# Substitutions in a minibinder against a Limnothrix calcium-binding protein

The target was a calcium-binding protein from an unclassified Limnothrix, possibly a single domain of it.

Target sequence: MTLNINRTTVSTPKGDTLTGAGNATINGNEGNDLLLSRGVGRNTLRGGKGNDTLFGFANDQLFGDQGDDILYAGSSSRLTGGEGRDRFVVTNGSLPAGINTITDFTPDVDLIVFKGVVGRYSGLQISARGSGSVIRFDGLDVVTINNVAPARLGRENFVFE

Starting binder sequence: DKEFEETIKKMKKYNGDKDEIVSQVIDVFEELYEEGKKTGNKLLKKETLNAAKFFYEDIVLKQ

Modelled complex:
């Protein structure tokens, strides 16, 4: 198999729905899926069961649901990992244009990933924001983490790759 | 625009006609990038480029 997708679907909204400013929902259902958002409107990606990879664009909502999921944030998006050990990719080659929100980070099992940028844990600034935290990197607020105070976040919760 | 075009060219060359799903995803990237160009949406162009690079590097080349 050229791609590891025999049990994985690639799900994208139709092009015409994006030009209509509609909000599409992409559902992977069962299986290990790759879900790609389109960058117009506010789309919802649901991984469903299985270990899914969700690639969001600006203003999207991403739900990993069940399984160990990887959620690639766009800009100004909301990410909910759901059950399992989830990875929240909050940078992907560059800083986001708008701060993202992780709604359900679980410090014992989930990871926050900085991908494609130069940095390390000691360069992060973690501050309180309401009952949660905001993560500042390279002079910009990158992500807010709902309901997880700074004291609950440490070196083990972050990956730079 | 040059980086995006190069990424697409590499994916098309590598995949050829082998995997229809890969071809469909490439078409989506082209559509999104062109929409970004037509509407002056720099964010859409940037996010589409990043997604295309991820897909090429982590899916097409590794699979």
């Amino acid at each position: 198999m050229t791609l590891n997708i025999n049990r994985t679907t690639v799900s994208t909204p139709k092009g015409d729905t994006l030009t209509g400013a509609g909000n599409a929902t992409i559902n992977g259902n069962e299986g290990n899926d790759l879900l790609l958002s389109r960058g117009v409107g506010r789309n919802t990606l649901r991984g469903g069961k299985g270990n899914d990879t969700l690639f969001g664009f600006a203003n999207d909502q991403l739900f990993g649901d069940q399984g160990d999921d990887i959620l690639y944030a766009g800009s100004s998006s909301r990410l909910t990992g759901g059950e399992g050990r989830d990875r929240f990719v909050v940078t992907n080659g560059s800083l986001p244009a708008g701060i993202n929100t992780i709604t359900d980070f679980t410090p014992d099992v989930d990871l926050i990933v900085f991908k494609g940028v130069v940095g390390r844990y000691s360069g992060l600034q973690i501050s309180a924001r309401g009952s949660g935290s905001v993560i500042r990197f390279d002079g910009l607020d990158v992500v807010t983490i709902n309901n997880v105070a700074p004291a609950r976040l440490g070196r083990e919760n972050f990956v730079f790759e | 625009d040059k980086e995006f075009e190069e990424t697409i060219k590499k994916m098309k060359k590598y995949n050829g006609d082998k995997d229809e799903i890969v071809s469909q995803v490439i078409d989506v990237f082209e559509e999104l990038y062109e929409e970004g160009k037509k509407t002056g949406n720099k964010l859409l162009k940037k996010e589409t480029l990043n997604a295309a690079k991820f897909f090429y590097e982590d899916i097409v080349l590794k699979q």

All structures and outcomes were computed, not measured, with effects on binding inferred from models of the complex and the scoring of their interfaces.

## 1. D19→T/L43→G

The variant D19→T/L43→G was predicted to bind far worse than the starting sequence and was dropped. No reliable complex could be modelled. Binder D19, in a loop, had made no consistent target contact, whereas L43 in helix 3 had rested against target A97. Glycine removes that side chain and tends to destabilize helices, making it the likelier, though unproven, cause.

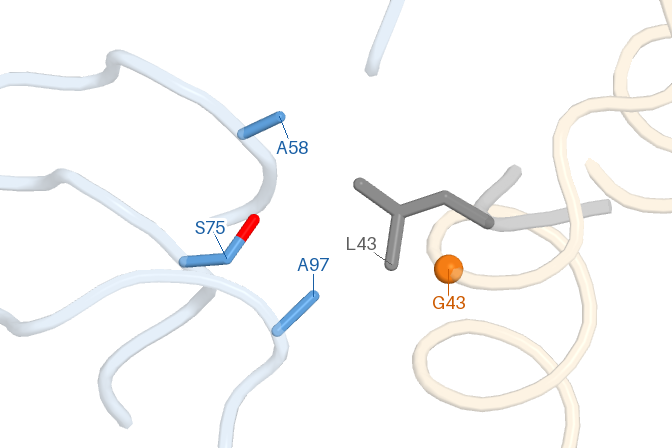
Binder L43→G is shown near target A58, S75 and A97, with the old side chain gray, the new one orange and target residues blue. Each close-up shows one of several predicted models, with close polar atoms joined by dashes; the text goes by what most predictions agree on, which may be fewer bonds.

## 2. I21→L/L32→M

I21→L/L32→M came out ahead in the prediction and became the parent sequence. Both substitutions lay in helix 2. Binder I21 had only grazed target V10, while L21 met target L3. Binder M32 kept the leucine's contacts with target R38 and F57 and also reached L36. Either change could have improved nonpolar packing.

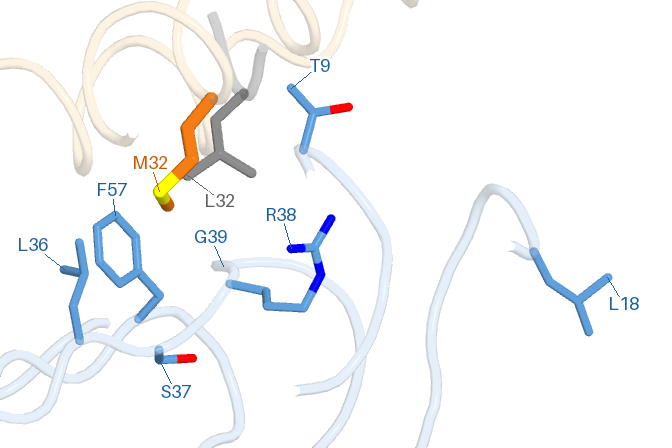
Binder L32→M is shown with target L36, R38 and F57.

## 3. V28→L

V28→L left predicted binding essentially unchanged and was not retained. In helix 2, the valine had touched target I5 and L36, but the longer leucine lay against R38. Binder L21 gained target I5, while binder N50 and F54 lost packing against target N92, and F54 also lost K115. Contacts appeared to be redistributed without net benefit.

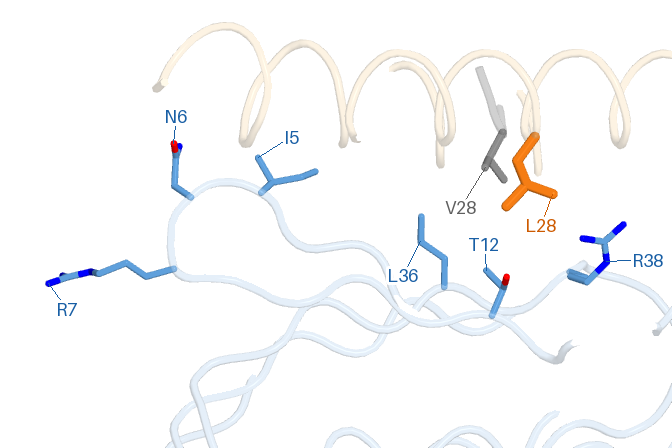
Binder V28→L is shown with target I5, L36 and R38.

## 4. E47→A/D58→E

By the score, E47→A/D58→E was far inferior to the parent sequence, which was kept. The variant had no dependable placement on the target. In helix 3, binder E47 had contacted target F57, A58 and G74, hydrogen-bonding to the A58 and S75 backbones and the S75 side chain. Binder D58 had formed a hydrogen bond with target Y72 and a salt bridge with K115. Alanine cannot supply the glutamate's bonds, and lengthening residue 58 may have misplaced its charge.

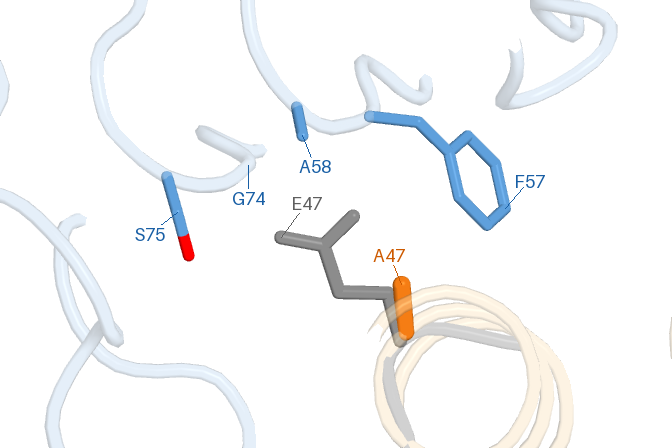
Binder E47→A, overlaid on the earlier design's pose, is shown with target F57, A58, G74 and S75.

## 5. F54→M

F54→M was predicted to boost binding and was carried forward. The helix 3 phenylalanine had lain against target Y72, N92, G93 and K115, and methionine retained all but G93. Binder K46 also lost its hydrogen bond to target S94. These losses did not explain the gain, although a rigid aromatic ring may have fitted this rather polar site poorly.

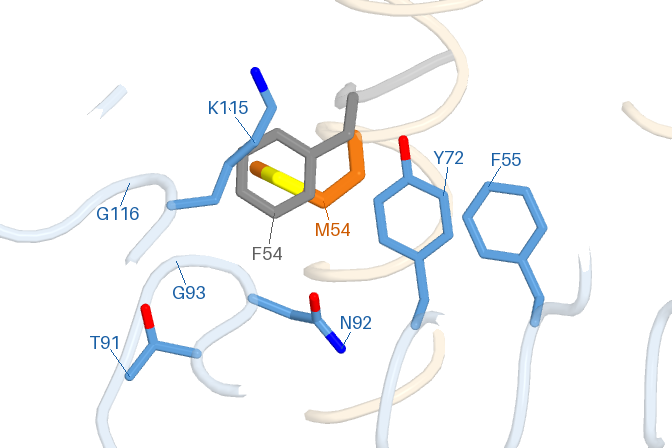
Binder F54→M is shown with target Y72, N92, G93 and K115.

## 6. L21→A/E57→Q

The prediction placed L21→A/E57→Q level with the parent sequence, and neither substitution was kept. Binder L21 had by now only brushed target T9, and the alanine touched I5. In helix 3, binder E57 had been marginally in contact with target K115, while glutamine had no regular partner. Neither original side chain seemed to contribute much in this background.

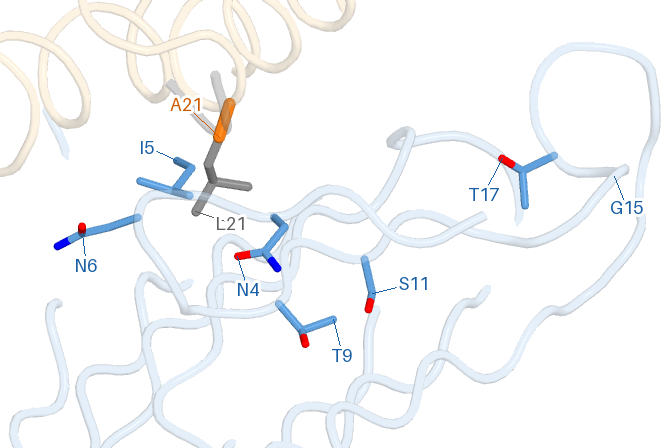
Binder L21→A is shown with target I5 and T9.

## 7. V28→L

Applied to the parent sequence carrying M54, V28→L again made no appreciable difference to the score and was set aside. This time the leucine preserved the contact with target L36 and added R38. The site evidently had room for a larger aliphatic residue without rewarding it.

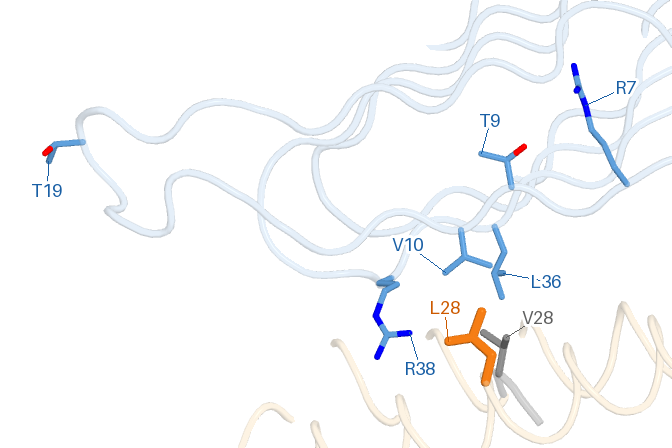
Binder V28→L is shown with target L36 and R38.

## 8. E31→Y/M54→D

E31→Y/M54→D was predicted to diminish binding sharply and was discarded. Its position on the target was unresolved. Tyrosine removed the charge with which binder E31, in helix 2, had paired with target R38. Aspartate replaced the methionine beside target Y72, N92 and K115, putting another negative charge a helical turn from binder D58. The lost salt bridge, crowding of like charges, or both could have been responsible.

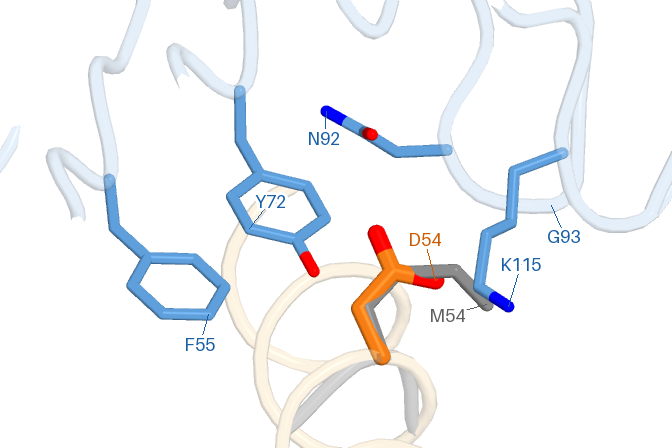
Binder M54→D, superposed on the earlier design's pose, is shown with target Y72, N92 and K115.

## 9. L21→I

L21→I was neither superior nor inferior by the score, so leucine stayed. Its faint contact with target T9 disappeared, and binder Q63 picked up target L3. Position 21 therefore seemed peripheral, which suggested that M32 had mattered more in the second variant.

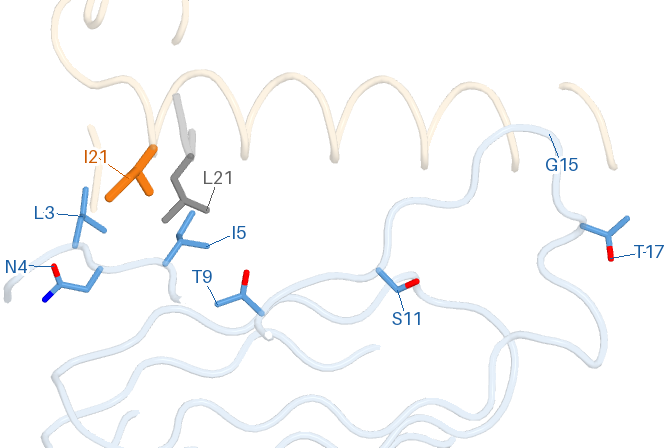
Binder L21→I is shown with target L3, I5 and T9.

## 10. A51→P/D58→Y

A51→P/D58→Y fell far behind in the prediction and was not adopted. The modelling produced no convincing bound arrangement. Binder A51 had sat against target F55 and F57, and proline there would be expected to distort helix 3. Tyrosine at position 58 could not reproduce the aspartate's salt bridge to target K115 and might also have disrupted its bond to Y72. Their effects could not be separated.

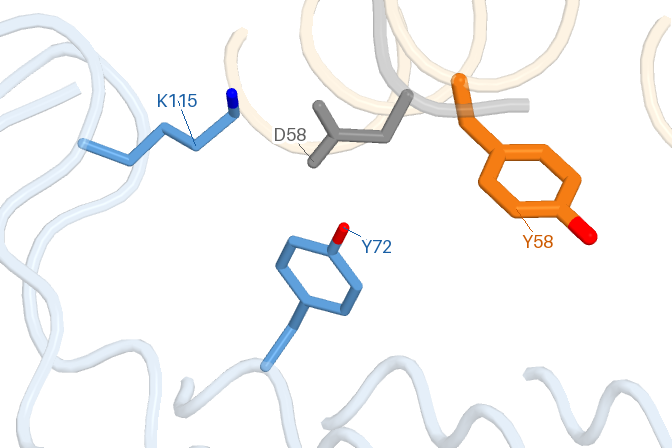
Binder D58→Y, placed on the earlier design's pose, is shown with target Y72 and K115.

## 11. M32→I/M54→S

M32→I/M54→S was predicted to bind better and became the new parent sequence. Binder I32 kept target R38 and F57 and added L18. Binder S54 remained against target Y72 and K115, and its hydroxyl offered a hydrogen bond to N92 where methionine had only made packing contact. The binder also shifted, bringing its L43 against target A97 and its L44 against F57, while its A51 left F57. The gain could have come from either substitution or from the reseating that accompanied them.

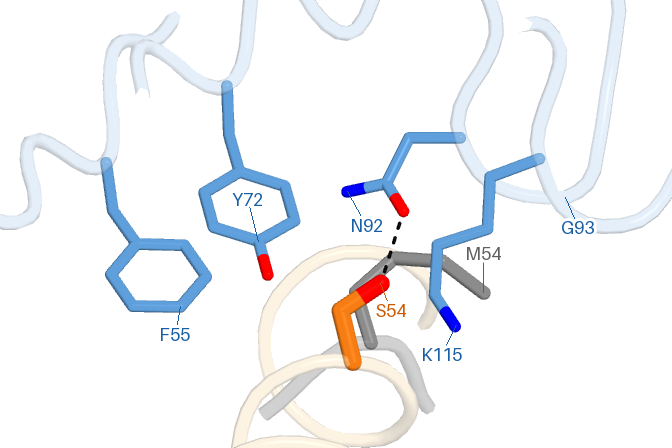
Binder M54→S is shown with target Y72, N92 and K115.

## 12. L21→I/F29→I

With L21→I/F29→I, predicted binding stayed about the same, and the parent sequence stood. Binder residue 21 exchanged target R7 for I5. In helix 2, I29 scarcely reached target L36, which the phenylalanine had contacted firmly, while binder V25 gained target L34. This new nonpolar contact may have compensated for the missing ring.

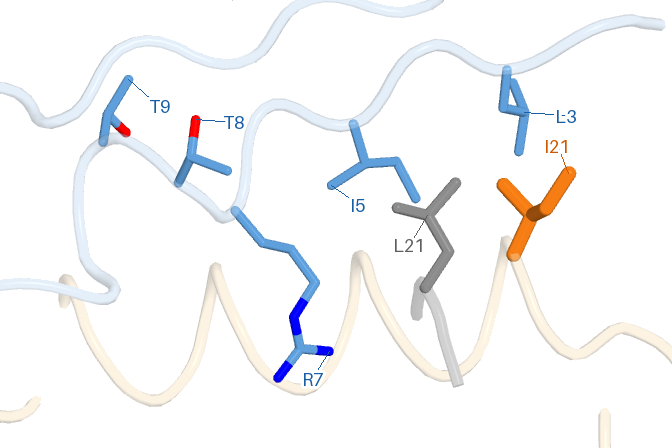
Binder L21→I is shown with target I5 and R7.

## 13. E35→D/D58→I

E35→D/D58→I proved markedly inferior by the score and was rejected. The shorter D35 in helix 2 lost the glutamate's contact with target L18. Binder I58 only skimmed target T53, F55 and Y72, giving up the bonds to Y72 and K115. The binder moved, its S54 losing target K115 and its F55 losing target F55. Removing the charge near target E161 should have eased repulsion, but the lost interactions apparently weighed more.

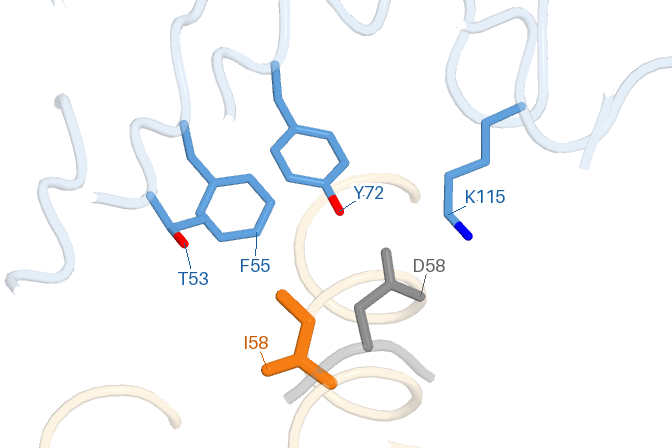
Binder D58→I is shown with target T53, F55, Y72 and K115.

## 14. I32→W

I32→W was predicted to bind worse, and isoleucine was retained. Tryptophan touched target L36 and S37 in addition to L18, R38 and F57, and binder N50 gained a backbone hydrogen bond with target N92. However, the salt bridge between binder E31 and target R38 was lost. The bulky indole may have disturbed this neighboring pair, at a cost that broader contact did not repay.

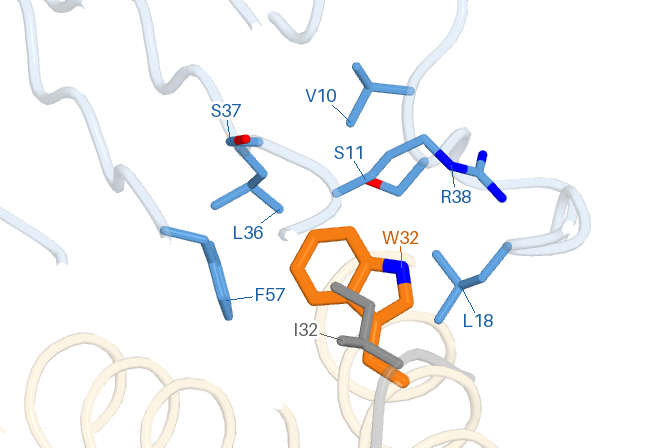
Binder I32→W is shown with target L18, L36, S37, R38 and F57.

## 15. L21→T/E47→K

The prediction put L21→T/E47→K well behind the parent sequence, which remained in place. No trustworthy complex emerged. Binder L21 had touched target R7, but this position had tolerated alanine and isoleucine. The charge reversal was thus the more plausible cause, since lysine cannot accept the hydrogen bonds that the target's A58 and S75 backbones probably donated to binder E47.

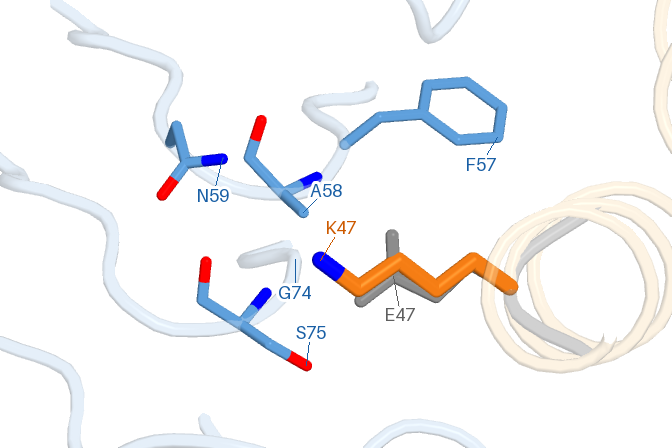
Binder E47→K, overlaid on the earlier design's pose, is shown with target F57, A58, G74 and S75.

## 16. E31→H/L44→Y

E31→H/L44→Y was predicted to diminish binding and was not carried forward. Histidine found no lasting partner in place of the salt bridge to target R38. In helix 3, binder Y44 kept the leucine's contacts with target G39 and F57 and extended to R38, while binder V25 gained target L34. As with W32, added aromatic contact coincided with a lost salt bridge and a poorer score.

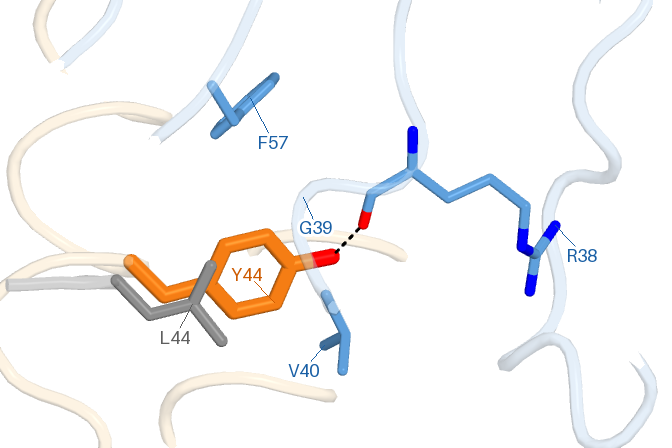
Binder L44→Y is shown with target R38, G39 and F57.

## The best design and what the predictions favored

The best design, from variant 11, differed from the start by I21→L/L32→I/F54→S. It was predicted to bind far better than the starting sequence, with a confidently modelled interface.

Final binder sequence: DKEFEETIKKMKKYNGDKDELVSQVIDVFEEIYEEGKKTGNKLLKKETLNAAKSFYEDIVLKQ

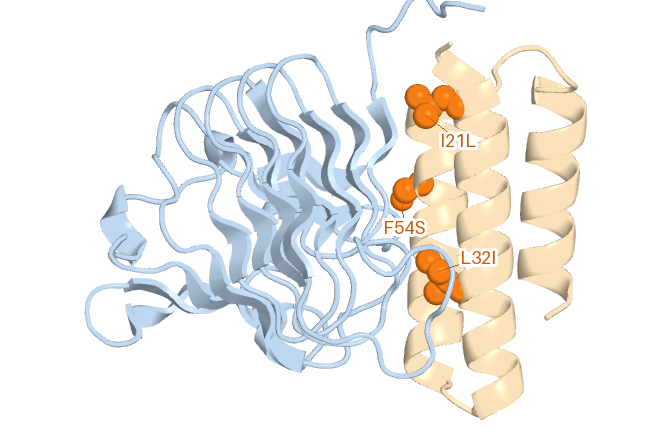
The final complex is shown with the target pale blue, the binder pale orange and side chains differing from the start as orange spheres.

The predictions favored a nonpolar core flanked by acidic anchors. Binder V28, F29, L44, T48, A51 and F55 together covered target L34, L36, F55 and F57, and binder L43 met target A97. Position 32, facing target L18, R38 and F57, suited a medium-sized hydrophobic residue over tryptophan. At position 54, methionine outscored phenylalanine, and the best design used a small, neutral serine that joined binder N50 in hydrogen-bonding to target N92.

The anchors were binder E31 with target R38, binder E47 with the target loops at A58 and S75, and binder D58 with target Y72 and K115. Every variant replacing one of them scored worse, although each also carried another substitution. Binder positions 21, 28, 29 and 57 tolerated the changes tried. Overall, the predictions favored preserving these carboxylates, keeping glycine and proline out of helix 3, and avoiding bulk that compromised the salt bridge to target R38.